User: The target is an ESAT-6-like protein from Mycobacterium: MAYELAMKLEAMATAAHVLTNQADELKDELDSIARQWRELSSTWTGVAASAYQPPWQEWYSGAATAAAILEEHSQLLMRSVDLMLDHENTAAKAFEALYRKGPAV

The starting binder is a nanobody, numbered sequentially along its chain: QVQLVESGGGLVQVGGSLRLSCVVSGSVTDIPLMGWYRQAPGKRREMVADIFRAGITFYAGSVKGRFTISRDNAKKTSYLQMNNVKPEDTGVYYCRLWGNPAYWGQGTQVTVSS

Backbone model:
């Protein structure tokens, strides 16, 4: 039981690290795409640039929201791991206290 | 409001040792989980070590047995002891405070030379 729980908690912590890294990578890619779009659109004249602005903003906002959700889920996973480990540590300390305070004679 | 300041980075020879510190300051009442990440040029940022409030630790496989994470709750400080360093340990090391919101330090450069 303890070893199975420890393995599951390690997997959850690993997943949390993967999610936070992927959220950051997505943000970096979005920043790069946004720079490229600004360079491209700055060389356009007339109506074409204004026609693409609303669909671009809508897409960017959606992608940024996805990155934020990945980070939020990473935080929730790691918080769950922390709470479970704190519970296990408290139980272990309580057990040791009981056996250390047994009959002294 | 909450700030993380890393220190202790620098140049270290292969096989040498270096100790990194991360001090948490600002309006924070509870620090459940602290961690260290690193990023080499052109590579993804990777987890190095985590330390939970209870003192339980997790390490990346590439640093197990060589690095030790510890914390001093009274000083709101995390330490990363790096022993037997290798060239692949070169990178910027970031301290992280897990929570909502999450906080990251500015990073400290570690360079392993042969």
């Amino acid at each position: 039981m303890a070893y199975e729980l420890a393995m599951k908690l390690e997997a959850m912590a690993t997943a949390a690290h993967v999610l936070t890294n992927q959220a950051d990578e997505l943000k970096d890619e979005l920043d790069s795409i946004a720079r490229q779009w600004r360079e491209l659109s700055s060389t356009w004249t007339g109506v074409a640039a204004s026609a693409y602005q609303p669909p671009w903003q809508e897409w960017y906002s959606g992608a940024a929201t996805a990155a934020a959700i990945l980070e939020e889920h990473s935080q929730l996973l790691m918080r769950s791991v922390d709470l479970m480990l704190d519970h296990e540590n408290t139980a272990a300390k309580a057990f040791e206290a009981l056996y250390r305070k047994g009959p002294a004679v | 409001q909450v700030q993380l300041v890393e220190s202790g980075g620098g140049l270290v020879q292969v096989g040498g040792s270096l100790r990194l510190s991360c001090v948490v300051s600002g309006s924070v009442t509870d620090i459940p989980l602290m961690g260290w990440y690193r990023q080499a040029p052109g590579k993804r940022r990777e987890m190095v070590a985590d330390i939970f409030r209870a003192g339980i630790t997790f390490y990346a496989g590439s640093v197990k047995g060589r690095f030790t994470i510890s914390r001093d709750n009274a000083k709101k400080t995390s330490y990363l002891q790096m022993n037997n360093v290798k060239p692949e340990d070169t990178g910027v090391y970031y301290c992280r405070l897990w929570g909502n919101p999450a906080y990251w330090g500015q990073g400290t450069q570690v360079t392993v030379s042969s």

Where do they meet?

Reply: Mainly along the target's helices, around H17 to E25 and E71 to N89. The nanobody uses all three CDR loops and part of its framework. Every structure and binding effect here is computed, not measured.

User: The first trial is F58->S in CDR2, where the phenylalanine rests against target E10. Is the binder predicted to bind better?

Reply: Yes, better, and this becomes the working design. The binder repositions, with S58 against target Y99. Binder D50 also hydrogen-bonds to Y99, and binder L33 gains packing and a backbone hydrogen bond with target D82. The benefit may come from the new pose more than from serine itself.

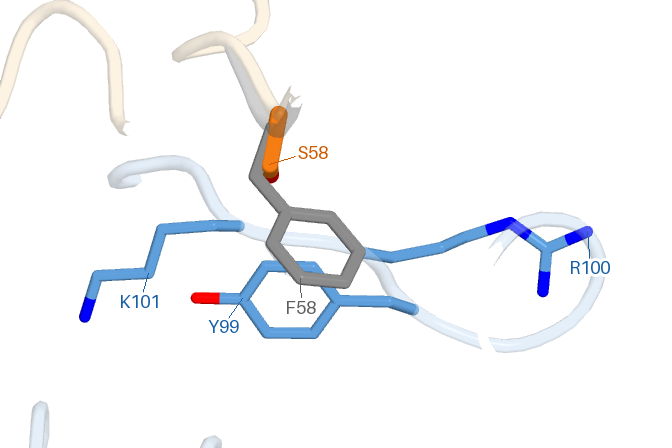
F58->S near target Y99, R100 and K101, with the old binder laid onto the new pose, the old side chain gray, the new one orange and target residues blue. These views use one predicted model apiece and draw its polar contacts as dashes; a bond that most other predictions lack is treated as absent in the text.

User: Binder N100, in CDR3, only grazes target E72, L76 and R79. Does predicted binding survive N100->D intact?

Reply: Yes, intact, though no better, so N100 stays. The aspartate brushes R79 without forming a salt bridge, probably too peripheral for its charge to matter.

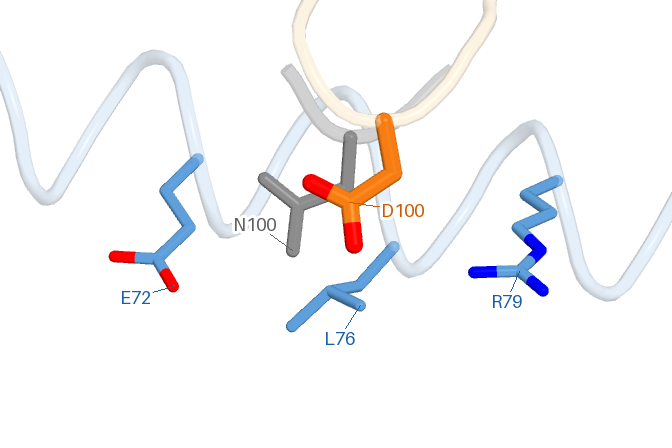
N100->D beside target E72, L76 and R79.

User: In CDR2, I56 lies against target L85, A92, F95 and E96. Does I56->V weaken the modelled interaction?

Reply: No, it is essentially unaffected, and I56 stays. Valine loses L85 and A92 but keeps F95 and E96, which apparently suffices.

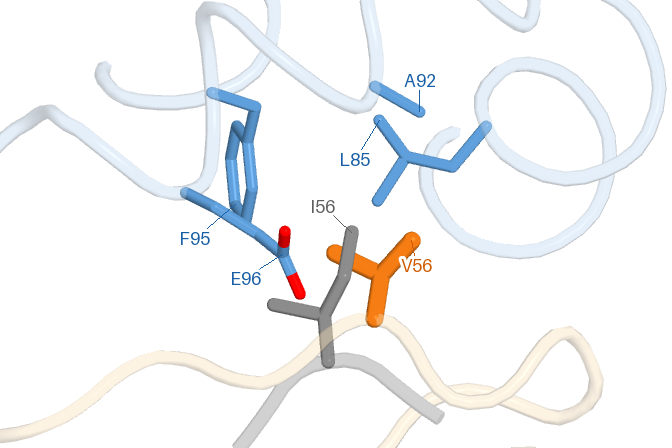
I56->V among target L85, A92, F95 and E96.

User: Back at the lightly engaged binder N100, is binding expected to improve with N100->T?

Reply: No, it is about the same, so the mutation is dropped. Threonine skims target Q75 and L76, and binder R96 loses its hydrogen bond to target T20 at no evident cost. Position 100 seems indifferent among these small polar residues.

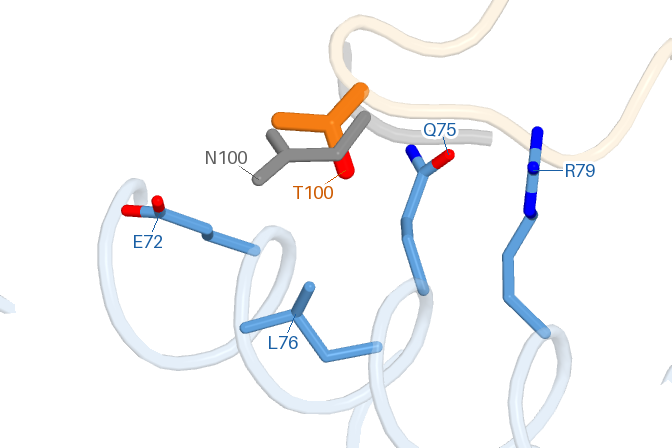
N100->T with target E72, Q75, L76 and R79.

User: Y59, in CDR2, makes only faint contact with target G102. Does computed binding hold up under Y59->W?

Reply: Yes, it is about level, and Y59 stays. Tryptophan lies against target R100, while binder W98 and N100 settle against target Q75 and L76, respectively. More contact does not necessarily bring a predicted gain.

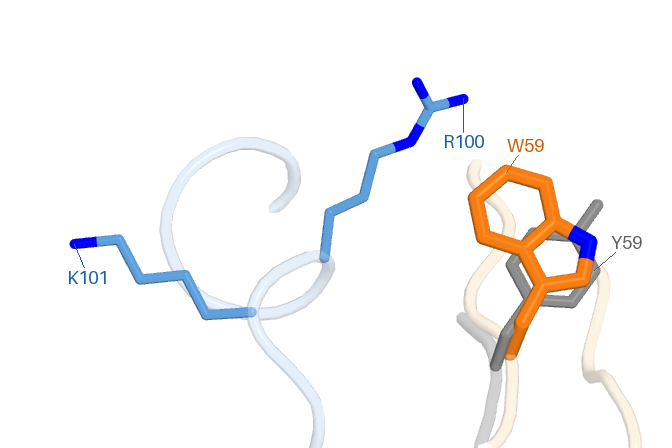
Y59->W near target R100 and K101.

User: Binder S58 sits against target Y99. Is S58->Y predicted to weaken the interaction?

Reply: No, it hardly changes, and serine stays. Tyrosine also meets Y99, and binder N100 gains packing with target L76. Since a large ring fits here, small size alone is unlikely to explain serine's advantage over phenylalanine.

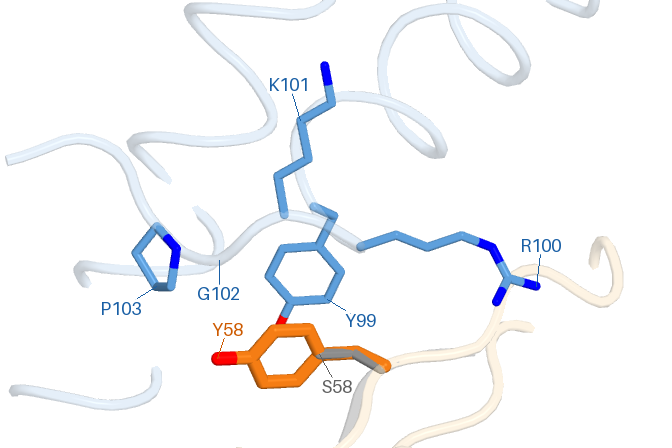
S58->Y alongside the target stretch from Y99 to P103.

User: In CDR3, R96 hydrogen-bonds to target T20 and forms a salt bridge with E71. Does the binder do better in the predictions with R96->H?

Reply: No, worse, so R96 stays. Histidine loses both interactions and only brushes target Q75, although binder W98 gains packing there. Being shorter and mostly neutral, it probably cannot replace arginine's reach and charge.

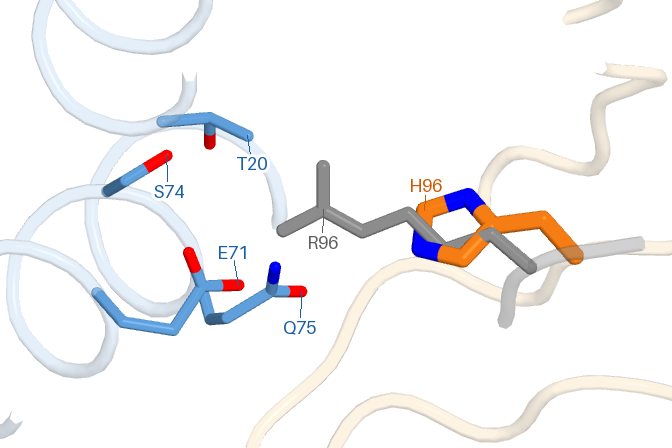
R96->H with target T20, E71, S74 and Q75.

User: R53, in CDR2, lies against target D82 and D86, holding D82 by a salt bridge and a backbone hydrogen bond. Does modelled binding come through R53->L intact?

Reply: No, it weakens, and R53 stays. Leucine keeps only the backbone bond, and binder L33 stops packing against D82. A hydrocarbon side chain is probably a poor partner for this acidic patch.

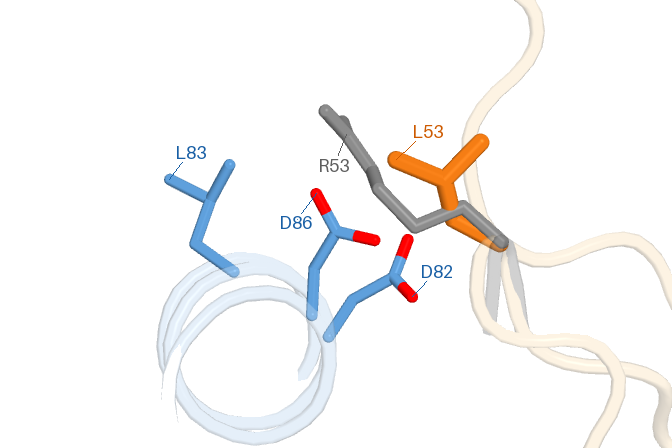
R53->L facing target D82, L83 and D86.

User: Its neighbor A54 has just a glancing contact with target L85 and D86. Is A54->Y expected to weaken the interaction?

Reply: Yes, greatly, so alanine stays. No reliable pose emerges, leaving no new contacts to interpret. There may be no room for a ring so close to the helix.

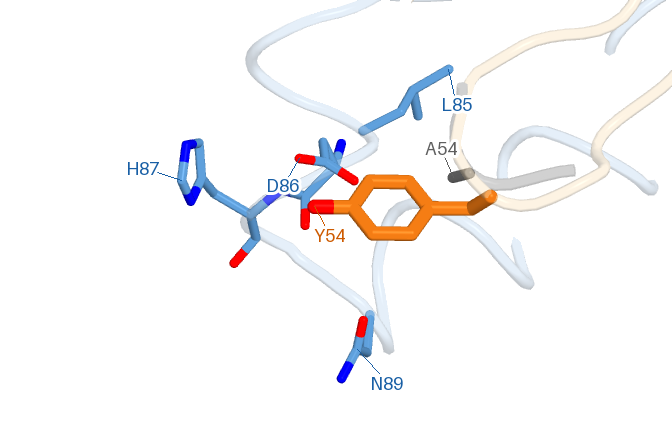
A54->Y laid onto the earlier design's pose, near target L85, D86, H87 and N89.

User: F52, also in CDR2, nestles among target M78, V81, D82, L85, F95 and Y99. Does F52->R give better predicted binding?

Reply: No, far worse, and F52 stays. The binder's placement becomes uncertain. Despite the nearby D82, this patch is mostly hydrophobic, and burying a charge in place of the ring is likely costly.

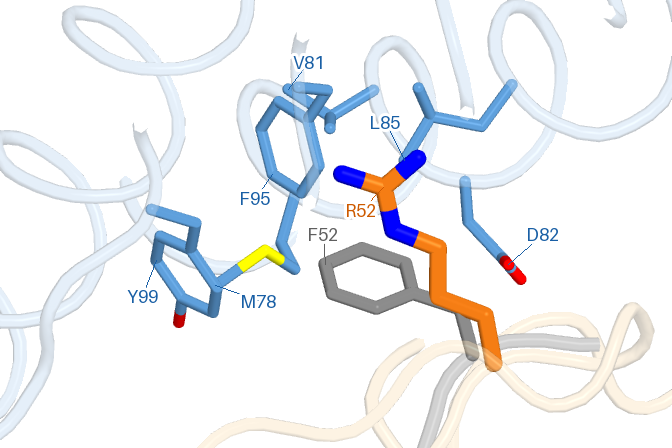
F52->R laid onto the earlier design's pose, among target M78, V81, D82, L85, F95 and Y99.

User: Returning to binder R53, with its salt bridge to target D82 and contact with D86, does computed binding survive R53->Y?

Reply: No, it weakens, so arginine stays. As with leucine, only the backbone bond to D82 remains, and binder L33 loses its packing there. Both neutral replacements suffer, which suggests that the positive charge matters.

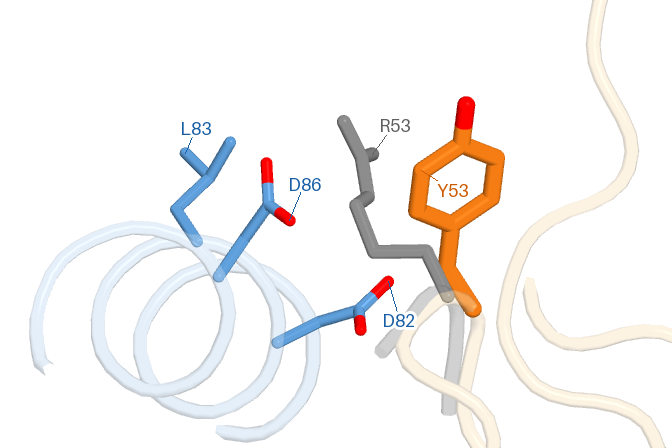
R53->Y facing target D82, L83 and D86.

User: P32, in CDR1, scarcely reaches target D82. Does P32->N weaken the predicted interaction?

Reply: No, it tightens greatly, and the working design now carries P32->N with F58->S. N32 itself makes no consistent target contact, but the pose moves. Binder R45 gains side-chain and backbone hydrogen bonds to target N21, and binder T57 a backbone bond to target E96. Binder L33 loses its backbone bond to D82, R44 its packing against E25, and D50 its bond to Y99. Removing proline's constraint may let the loop settle differently, though the contacts do not establish the cause.

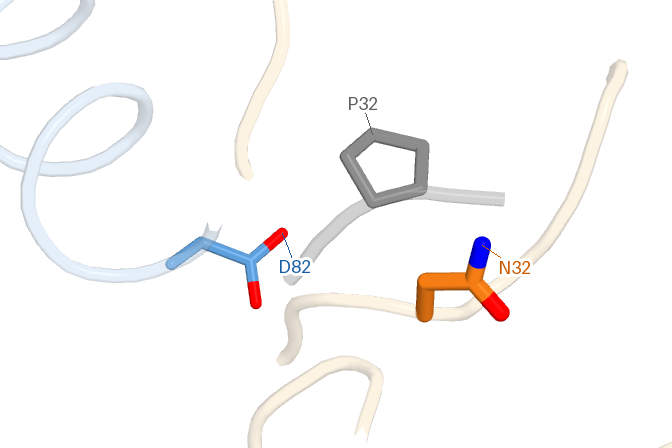
P32->N near target D82.

User: Next door, binder L33 rests against target M78 and D82. Is the binder modelled to bind better with L33->Q?

Reply: No, far worse, and L33 stays. Glutamine still meets M78 and makes a backbone hydrogen bond to D82, but the binder shifts. Its R44 gains contacts with target E25 and D28, and its D50 with Y99, while its Y37 and R45 lose hydrogen bonds to H17 and N21. A nonpolar side chain beside M78 probably helps hold the more favorable pose.

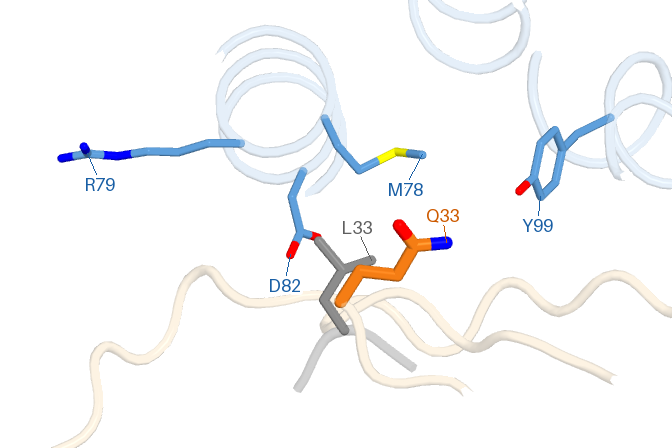
L33->Q with target M78, R79, D82 and Y99.

User: D50, in CDR2, hydrogen-bonds to target H17. Does predicted binding withstand D50->Y?

Reply: No, it weakens sharply, so D50 stays. The variant has no dependable pose. Tyrosine likely both removes a short polar partner for H17 and crowds the interface.

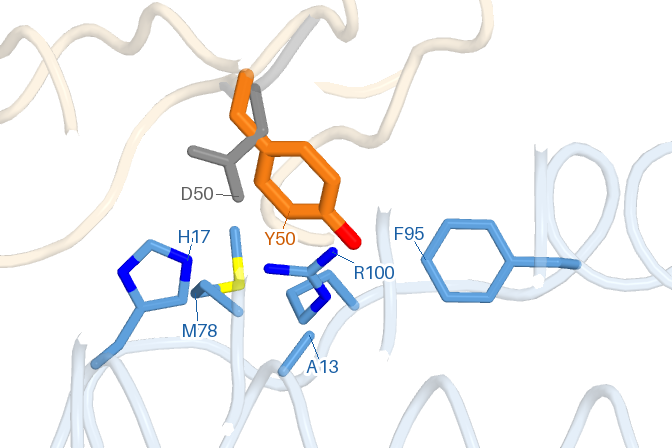
D50->Y laid onto the earlier design's pose, near target A13, H17, M78, F95 and R100.

User: Binder R96 still links to target T20 and E71. Does R96->K weaken the computed interaction?

Reply: Yes, it does, and R96 stays. Lysine only grazes T20, E71 and Q75, and the pose shifts. Binder L33 trades packing for a backbone bond at target D82, and binder R44 and D50 gain links to D28 and Y99. Binder Y37 loses its hydrogen bond to H17, and R45 its backbone bond to N21. With histidine also worse, arginine's long reach and forked tip seem to matter beyond charge alone.

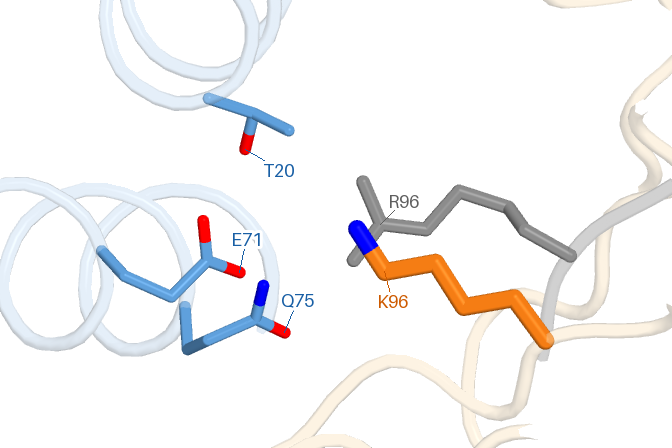
R96->K with target T20, E71 and Q75.

User: Binder I56 now lies against target A92, F95 and E96. Is better binding predicted with I56->Y?

Reply: No, far worse, and I56 stays. No trustworthy pose is found. Valine was tolerated in the earlier pose, so this spot probably suits a compact aliphatic side chain and cannot take tyrosine's bulk.

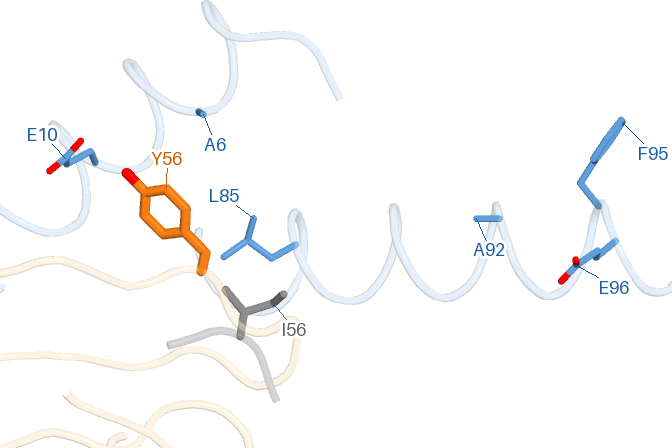
I56->Y laid onto the earlier design's pose, near target A6, E10, L85, A92, F95 and E96.

User: Which design comes out best overall?

Reply: The one with F58->S + P32->N, predicted to bind far better than the start, with moderate confidence in its interface: QVQLVESGGGLVQVGGSLRLSCVVSGSVTDINLMGWYRQAPGKRREMVADIFRAGITSYAGSVKGRFTISRDNAKKTSYLQMNNVKPEDTGVYYCRLWGNPAYWGQGTQVTVSS

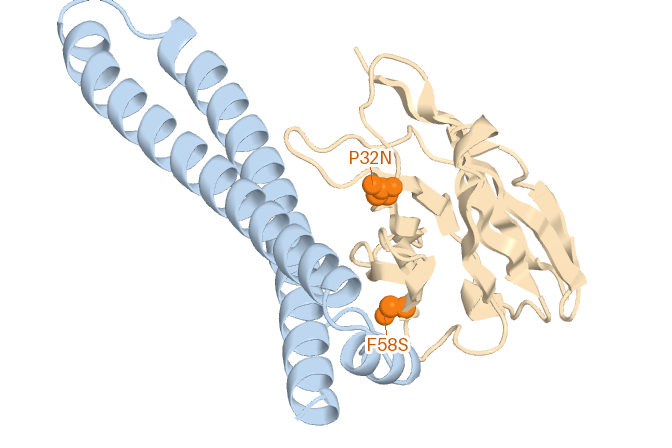
The final complex, with the target pale blue, the binder pale orange and the side chains that differ from the start as orange spheres.

User: What does this target want from a binder?

Reply: The predictions favor a hydrophobic center, with binder F52 on the target patch around M78, V81, L85 and F95, L33 against M78, and isoleucine or valine at 56 against F95. Around it, they favor specific polar partners: binder D50 for target H17, R53 for D82, and R96 for T20 and E71. Binder Y37, R44, R45 and W98 also line the modelled interface, but are never mutated here.

Asparagine is favored over proline at binder position 32, and serine over phenylalanine at 58, both apparently through the overall pose. Positions 58, 59 and 100 tolerate the other substitutions tried. The predictions argue against tyrosine at 50, 54 or 56, arginine at 52, glutamine at 33, and giving up the arginine at 53 or 96, even for lysine in the case of 96.